Student: The target is a phosphatidylinositol kinase from the FCB group, possibly a single domain: MRQAEIYRNGTLAGVITQYPEKRYEFRYTDEWFQNNALPAISLTLPKTQQVYQSDHLFPFFFNMLSEGVNRQLQARQLRIDEKDYFGLLIATAGADTIGAVTVKPLV

The starting antibody Fv is: VH: QVQLVQSGAEVKKPGASVKVSCKAFGYTFTKSVIHWVRQAPGQGLEWVGWINPKVGITNYAQKFQGRVTMTRDTSISTAYMELSRLRSDDTAVYYCARYLQEEYQLDIWGQGTMVTVSS VL: DIQMTQSPSSVSASVGDRVTIACRASESVGNDLNWYQQRPGKAPQLLIYAASNLQSGVPSRFSGSGSGTDFTLTINSLQPEDFATYYCQQIGSKDVTFGGGTKLEIK

Modelled complex:
């Protein structure tokens, strides 16, 4: 399995875990989840739940990726399989791309 | 030198709890998941679960769900595994091991902690 | 859970022999298979990761092969220090599982 940290405005909000069966889990940290002043990272991942599970990379994170030919070119340059969406997310989303959300590999 | 150093042997009665510690040296503790694996005398390796030490997220093997709690103290680079409602078949050596996600491997193991459950 | 079946459960061999140990997964694990050596009274030590990659410091007489469901650990020119139990492991799925072990006894 692979994990990545999810930051919003520089503060750790949660962790996404990828399992080899292409299953994903997103979990808000306890601090982020319990603080009613902090927003959800996405309308599709509201703070009505702390933990989300999916058979696909969650749409919010998938939409952080480049599209079409640009994704294919990035995958080639990075030597990452173009269908390895999580690998591409980790490699490309370290800078703010959507709503001040950044993705950092567990390092 | 990277290493994991575990707490000493424990002797417990059935129904009690045990808490094993695992202190990390020589690397950034919060950057690697810690796995726990046990081995009953003369038996094979059995996975117990893992903890992400930065955020405290855990995943437990189904067999241990409801009896195991994994925690950590990042200020002393130490992971813990607590097993409750001990039975005689919980007698085992308990190992912690560091997970490297880039290579999908458990590369460094603690020396093990013998937990004996007997009346 | 993915079941990991090792064979044989034990083997006796002489110094200099070639030994092979098999590991079968109940469903495909791709290349996410590791091999460990455990000497009596010691913690396991990683030998092979990602089915075929030799861990740093492991002698070249050890090799791993296979993918999907069928994997093999090979020890060429067996040495006295190779007396140990060997475990395969699938890792990276939500639930990690080990093979039952193969005890290698030196004649």

Tutor: All structures and binding effects here come from model predictions, so experiments could tell a different story.

Student: Numbering each chain sequentially, what does light S93I do? The serine, in CDR-L3, only grazes target Y19, P20 and E21.

Tutor: The predicted effect is strongly negative, so the starting design remains the incumbent. The variant cannot be placed reliably on the target. There may be too little room for a branched, nonpolar side chain, but that is a guess.

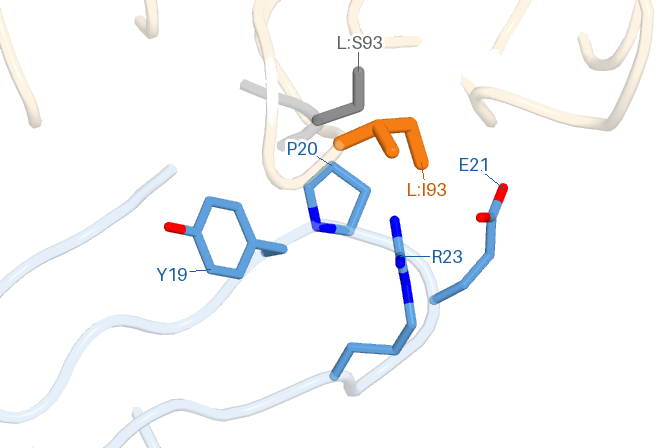
Light S93I with target Y19, P20, E21 and R23, showing the old side chain in gray, the new one in orange and target residues in blue. Here and below, any dashes link polar atoms that lie close in one sampled model; the discussion ignores those that don't recur across predictions.

Student: Heavy Y104, in CDR-H3, lies against target M1 and R2 and hydrogen bonds to that arginine. What about Y104W?

Tutor: It has a large negative predicted effect, and the binding geometry becomes uncertain. Tryptophan is still aromatic, but it is bulkier and has no hydroxyl, so it probably cannot reproduce the tyrosine's fit and hydrogen bond.

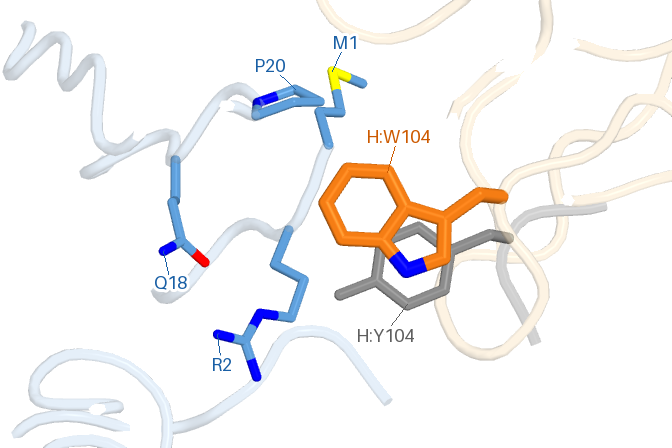
Heavy Y104W beside target M1, R2, Q18 and P20.

Student: How does heavy T30Y fare? This CDR-H1 threonine makes only marginal contact with target L106.

Tutor: The predicted effect is negative. No trustworthy arrangement of the complex emerges, and the threonine has so little to lose that its contacts do not explain the result.

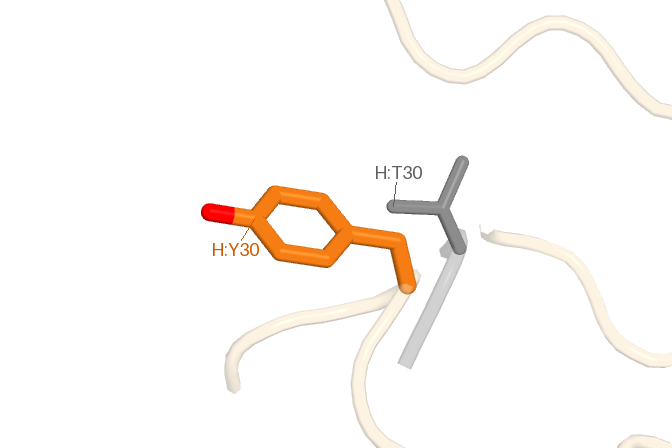
Heavy T30Y, with no target residue near enough to be drawn.

Student: In CDR-H2, heavy N52 hydrogen bonds to target Q3. What happens with N52D?

Tutor: Here the predicted effect is sharply negative, and the variant's position on the target is unresolved. Aspartate has nearly the same shape, but its side chain is charged and cannot donate a hydrogen bond. The site may need a neutral donor.

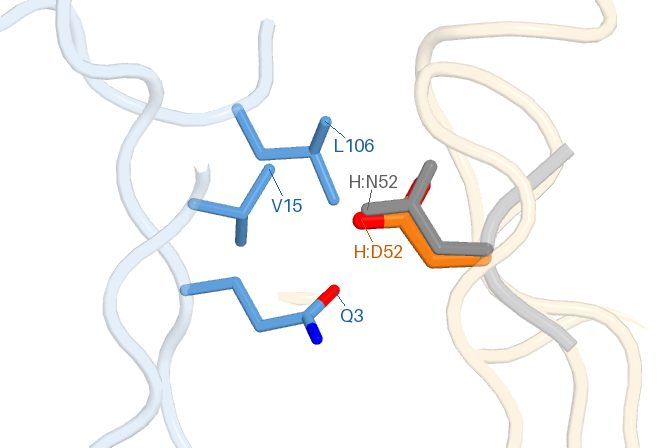
Heavy N52D, laid onto the earlier design's pose, with target Q3, V15 and L106.

Student: Heavy Y99, in CDR-H3, rests on target M1 and hydrogen bonds to its backbone. What does Y99D do?

Tutor: Its predicted effect is negative by a wide margin, with no dependable model of the complex. A short, charged side chain would presumably neither cover the nonpolar methionine nor reach its backbone.

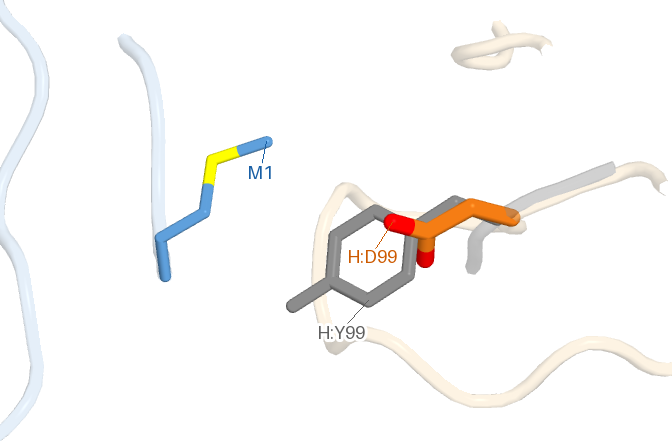
Heavy Y99D and target M1, with the variant superimposed on the earlier design's pose.

Student: Light G92, in CDR-L3, just brushes target P20. What about G92W?

Tutor: The predicted effect is positive, and this variant becomes the incumbent. The tryptophan lies against target P20 and E21, and its backbone hydrogen bonds to the backbone of E21. Elsewhere, heavy K31 loses its packing against target V107. Aromatic rings pair well with proline, so the newly covered surface probably outweighs that loss.

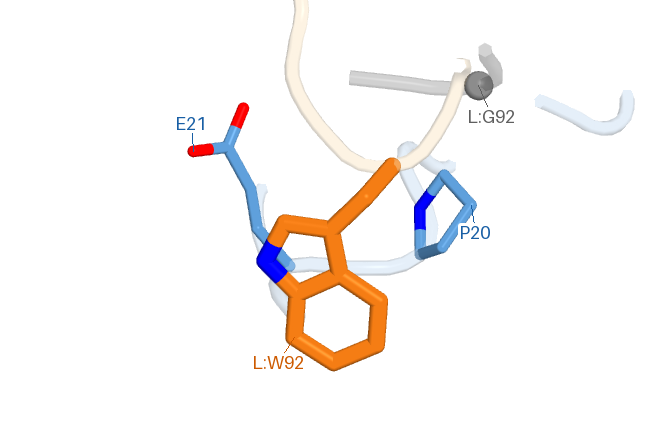
Light G92W with target P20 and E21, the old binder laid onto the new pose.

Student: With light W92 covering target P20 and E21 and making that backbone bond, what does W92V do?

Tutor: Against the new incumbent, the predicted effect is strongly negative, and no binding mode can be assigned with confidence. Valine offers much less surface, and its branching next to the backbone might also distort the loop.

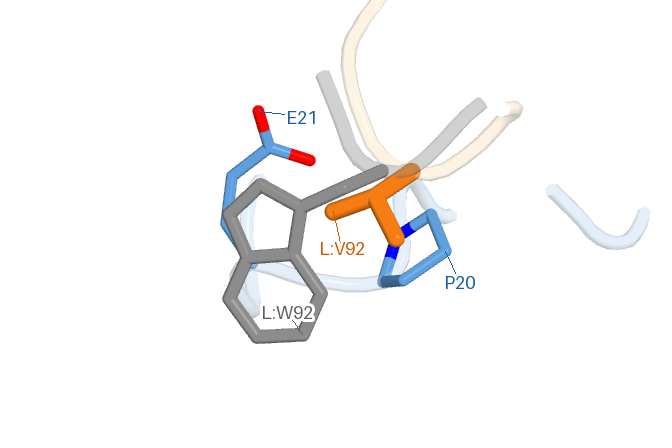
Light W92V next to target P20 and E21.

Student: And light W92M, replacing the same tryptophan over target P20 and E21?

Tutor: That substitution also has a large negative predicted effect and leaves the placement uncertain, so tryptophan stays. Methionine is unbranched, which suggests that nonpolar character is insufficient and the broad ring matters. The contacts do not explain why glycine supports a defined complex when valine and methionine do not.

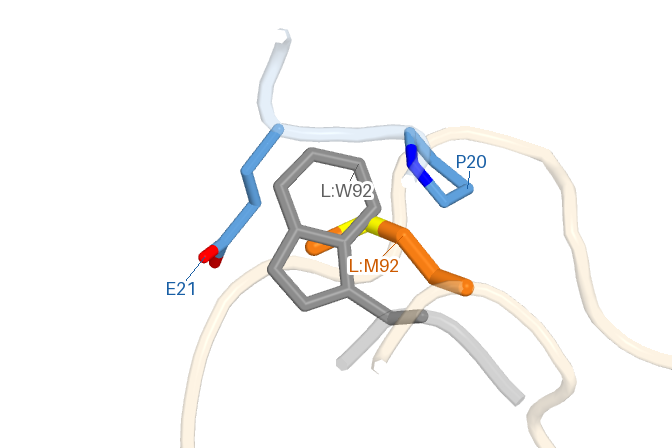
Light W92M next to target P20 and E21.

Student: Light D32, in CDR-L1, sits against target P20. How does D32Y compare?

Tutor: The predicted effect is strongly positive, and the incumbent now carries light D32Y + G92W. The tyrosine touches the same target residue, P20, so the gain probably lies in the quality of the contact. An aromatic face suits proline's nonpolar ring better than a carboxylate, which is costly to shield from water.

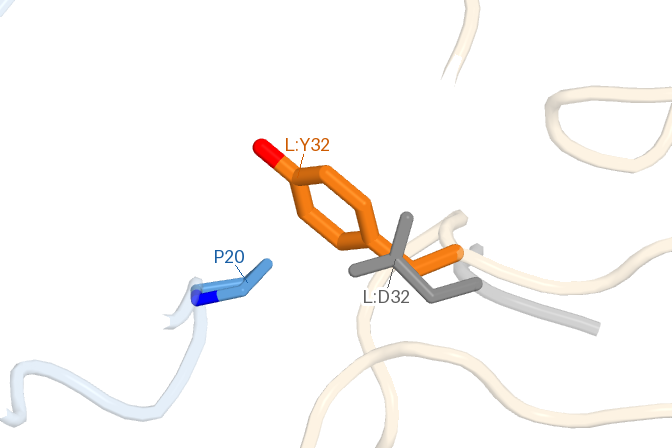
Light D32Y alongside target P20.

Student: In the incumbent, heavy V55 of CDR-H2 contacts target V15. What comes of V55Q?

Tutor: A negative predicted effect. The glutamine still touches target V15, and it adds packing and a hydrogen bond with target E5. Heavy N52 and K54 also reach target L106, and light K94 settles against target E25. The added contacts do not account for the outcome, though a polar group may be a poorer neighbor for the target's valine.

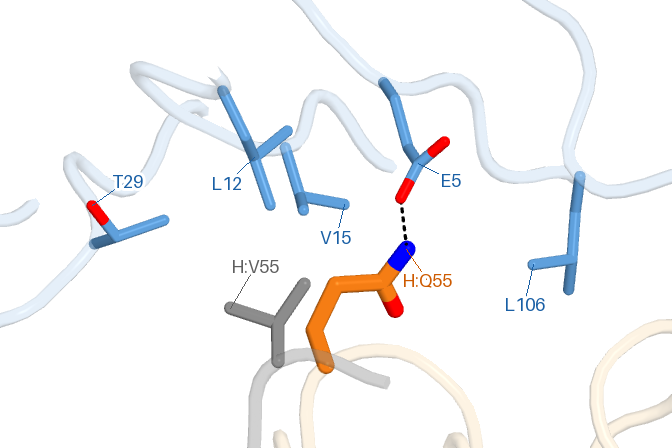
Heavy V55Q among target E5, L12, V15, T29 and L106.

Student: What about heavy V55T, at that same contact with target V15?

Tutor: The predicted effect is negative too, so valine is kept. Threonine preserves the contact, and light K94 again gains packing with target E25. Since threonine is close to valine in shape, the two variants together suggest that this spot prefers a nonpolar side chain.

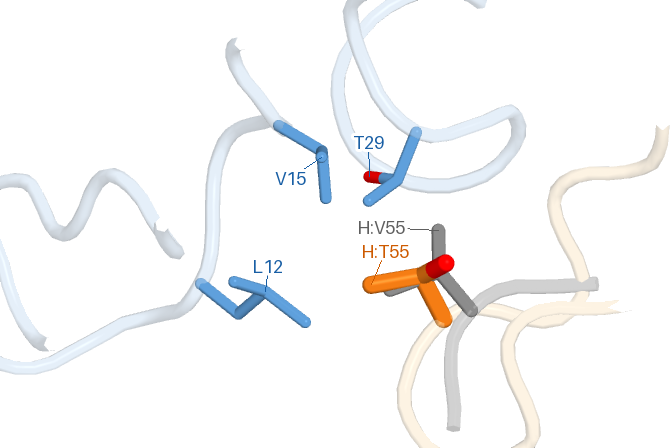
Heavy V55T with target L12, V15 and T29.

Student: Heavy V33, in CDR-H1, touches target M1. What does V33F do?

Tutor: Its predicted effect comes out negative. The phenylalanine reaches target Q3 and L106 as well as M1, while heavy K54 picks up target L106 and heavy V55 picks up target L12. Contacts alone do not explain this. The ring may crowd a space that valine already fills adequately.

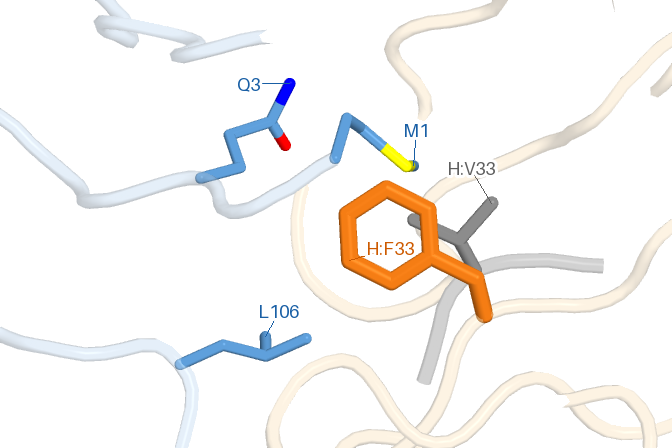
Heavy V33F amid target M1, Q3 and L106.

Student: Returning to heavy Y99, with its packing and hydrogen bond at target M1, what about Y99L?

Tutor: The predicted effect is heavily negative. Leucine hardly reaches target M1, and the hydrogen bond is gone. Heavy Q101 loses its contact with target R2 and its bond to the backbone of target Q3, and heavy Y104 loses its bond to target R2, although heavy K54 gains contact with target L106. Taken with Y99D, this suggests that the tyrosine both grips the target and positions the rest of CDR-H3.

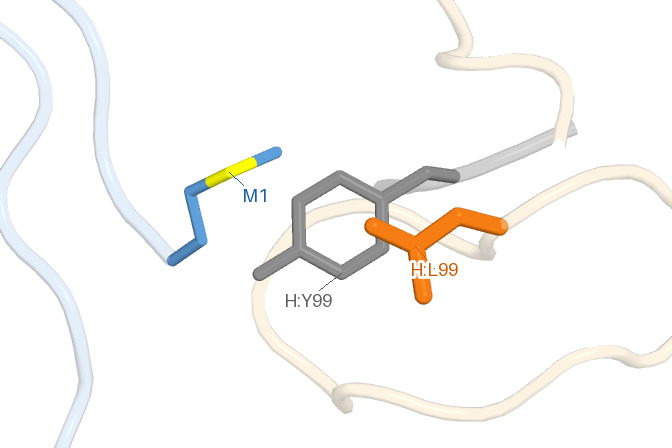
Heavy Y99L and target M1.

Student: Light Y32 lies against target P20. How does Y32A fare?

Tutor: This variant shows a large negative predicted effect. Alanine still touches the proline, but the backbone of light K94 loses a hydrogen bond to target E21. New contacts from heavy N52 to target L106 and heavy V55 to target L12 do not compensate. With both alanine and aspartate far behind tyrosine, the ring itself probably matters, beyond any removal of charge.

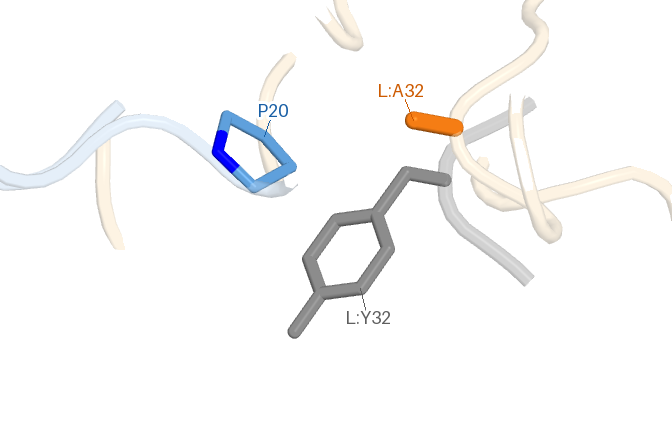
Light Y32A alongside target P20.

Student: Heavy I57, in CDR-H2, rests against target V15 and R27. What does I57Q do?

Tutor: The predicted effect is positive, making this variant the incumbent. Glutamine gives up target V15, stays against R27 and hydrogen bonds to Q3. Heavy K31, through its backbone, and heavy S32 both gain hydrogen bonds to the backbone of target V107. Heavy K54 gains contact with target L12 but loses its salt bridge to target E5. An amide plausibly suits the polar surroundings of target Q3 and R27, though the shifts elsewhere may contribute.

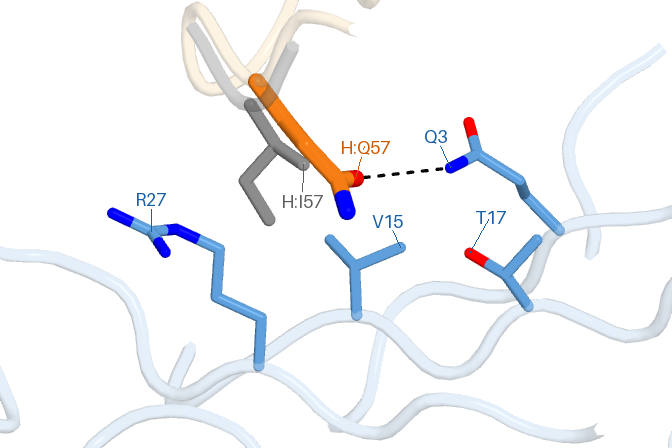
Heavy I57Q with target Q3, V15, T17 and R27.

Student: Which design is best overall?

Tutor: The one carrying light D32Y + light G92W + heavy I57Q. Relative to the start, the predicted effect is strongly positive, and the interface is modelled with confidence. Its sequence is: VH: QVQLVQSGAEVKKPGASVKVSCKAFGYTFTKSVIHWVRQAPGQGLEWVGWINPKVGQTNYAQKFQGRVTMTRDTSISTAYMELSRLRSDDTAVYYCARYLQEEYQLDIWGQGTMVTVSS VL: DIQMTQSPSSVSASVGDRVTIACRASESVGNYLNWYQQRPGKAPQLLIYAASNLQSGVPSRFSGSGSGTDFTLTINSLQPEDFATYYCQQIWSKDVTFGGGTKLEIK

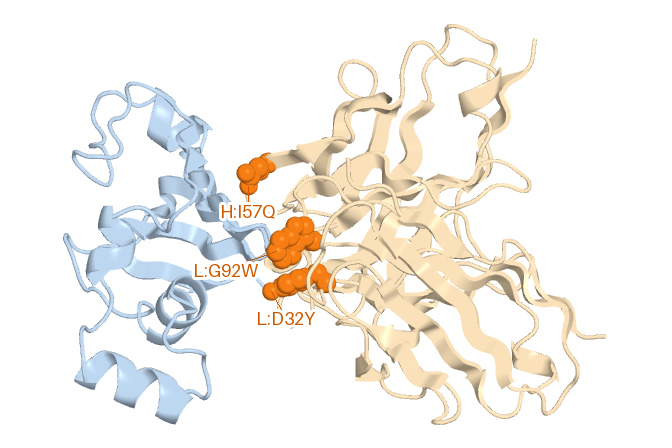
The whole final complex, with the target in pale blue, the binder in pale orange and side chains that differ from the start as orange spheres.

Student: What does this target want from a binder?

Tutor: The predictions favor aromatic side chains at two patches. At the target's M1 and R2, heavy Y99 and Y104 combine packing with hydrogen bonds, while heavy V33 and W50 help enclose the methionine. At target P20, they favor tyrosine at light 32 and tryptophan at light 92.

Around target Q3, neutral amides at heavy 52 and 57 are preferred, and target V15 is best served by nonpolar valine at heavy 55. Heavy K31, S32 and Q101 hold the backbone at the target's C-terminal end, and light K94 forms a salt bridge with target E25, although no variant tests those positions.

The predictions argue against replacing those tyrosines or light W92, placing aspartate at heavy 52, or making heavy 55 polar. They also disfavor the bulkier side chains tried at light 93, heavy 30 and heavy 33. What they appear to reward is a side chain matched in shape and polarity to its patch, since extra contacts alone do not ensure better predicted binding.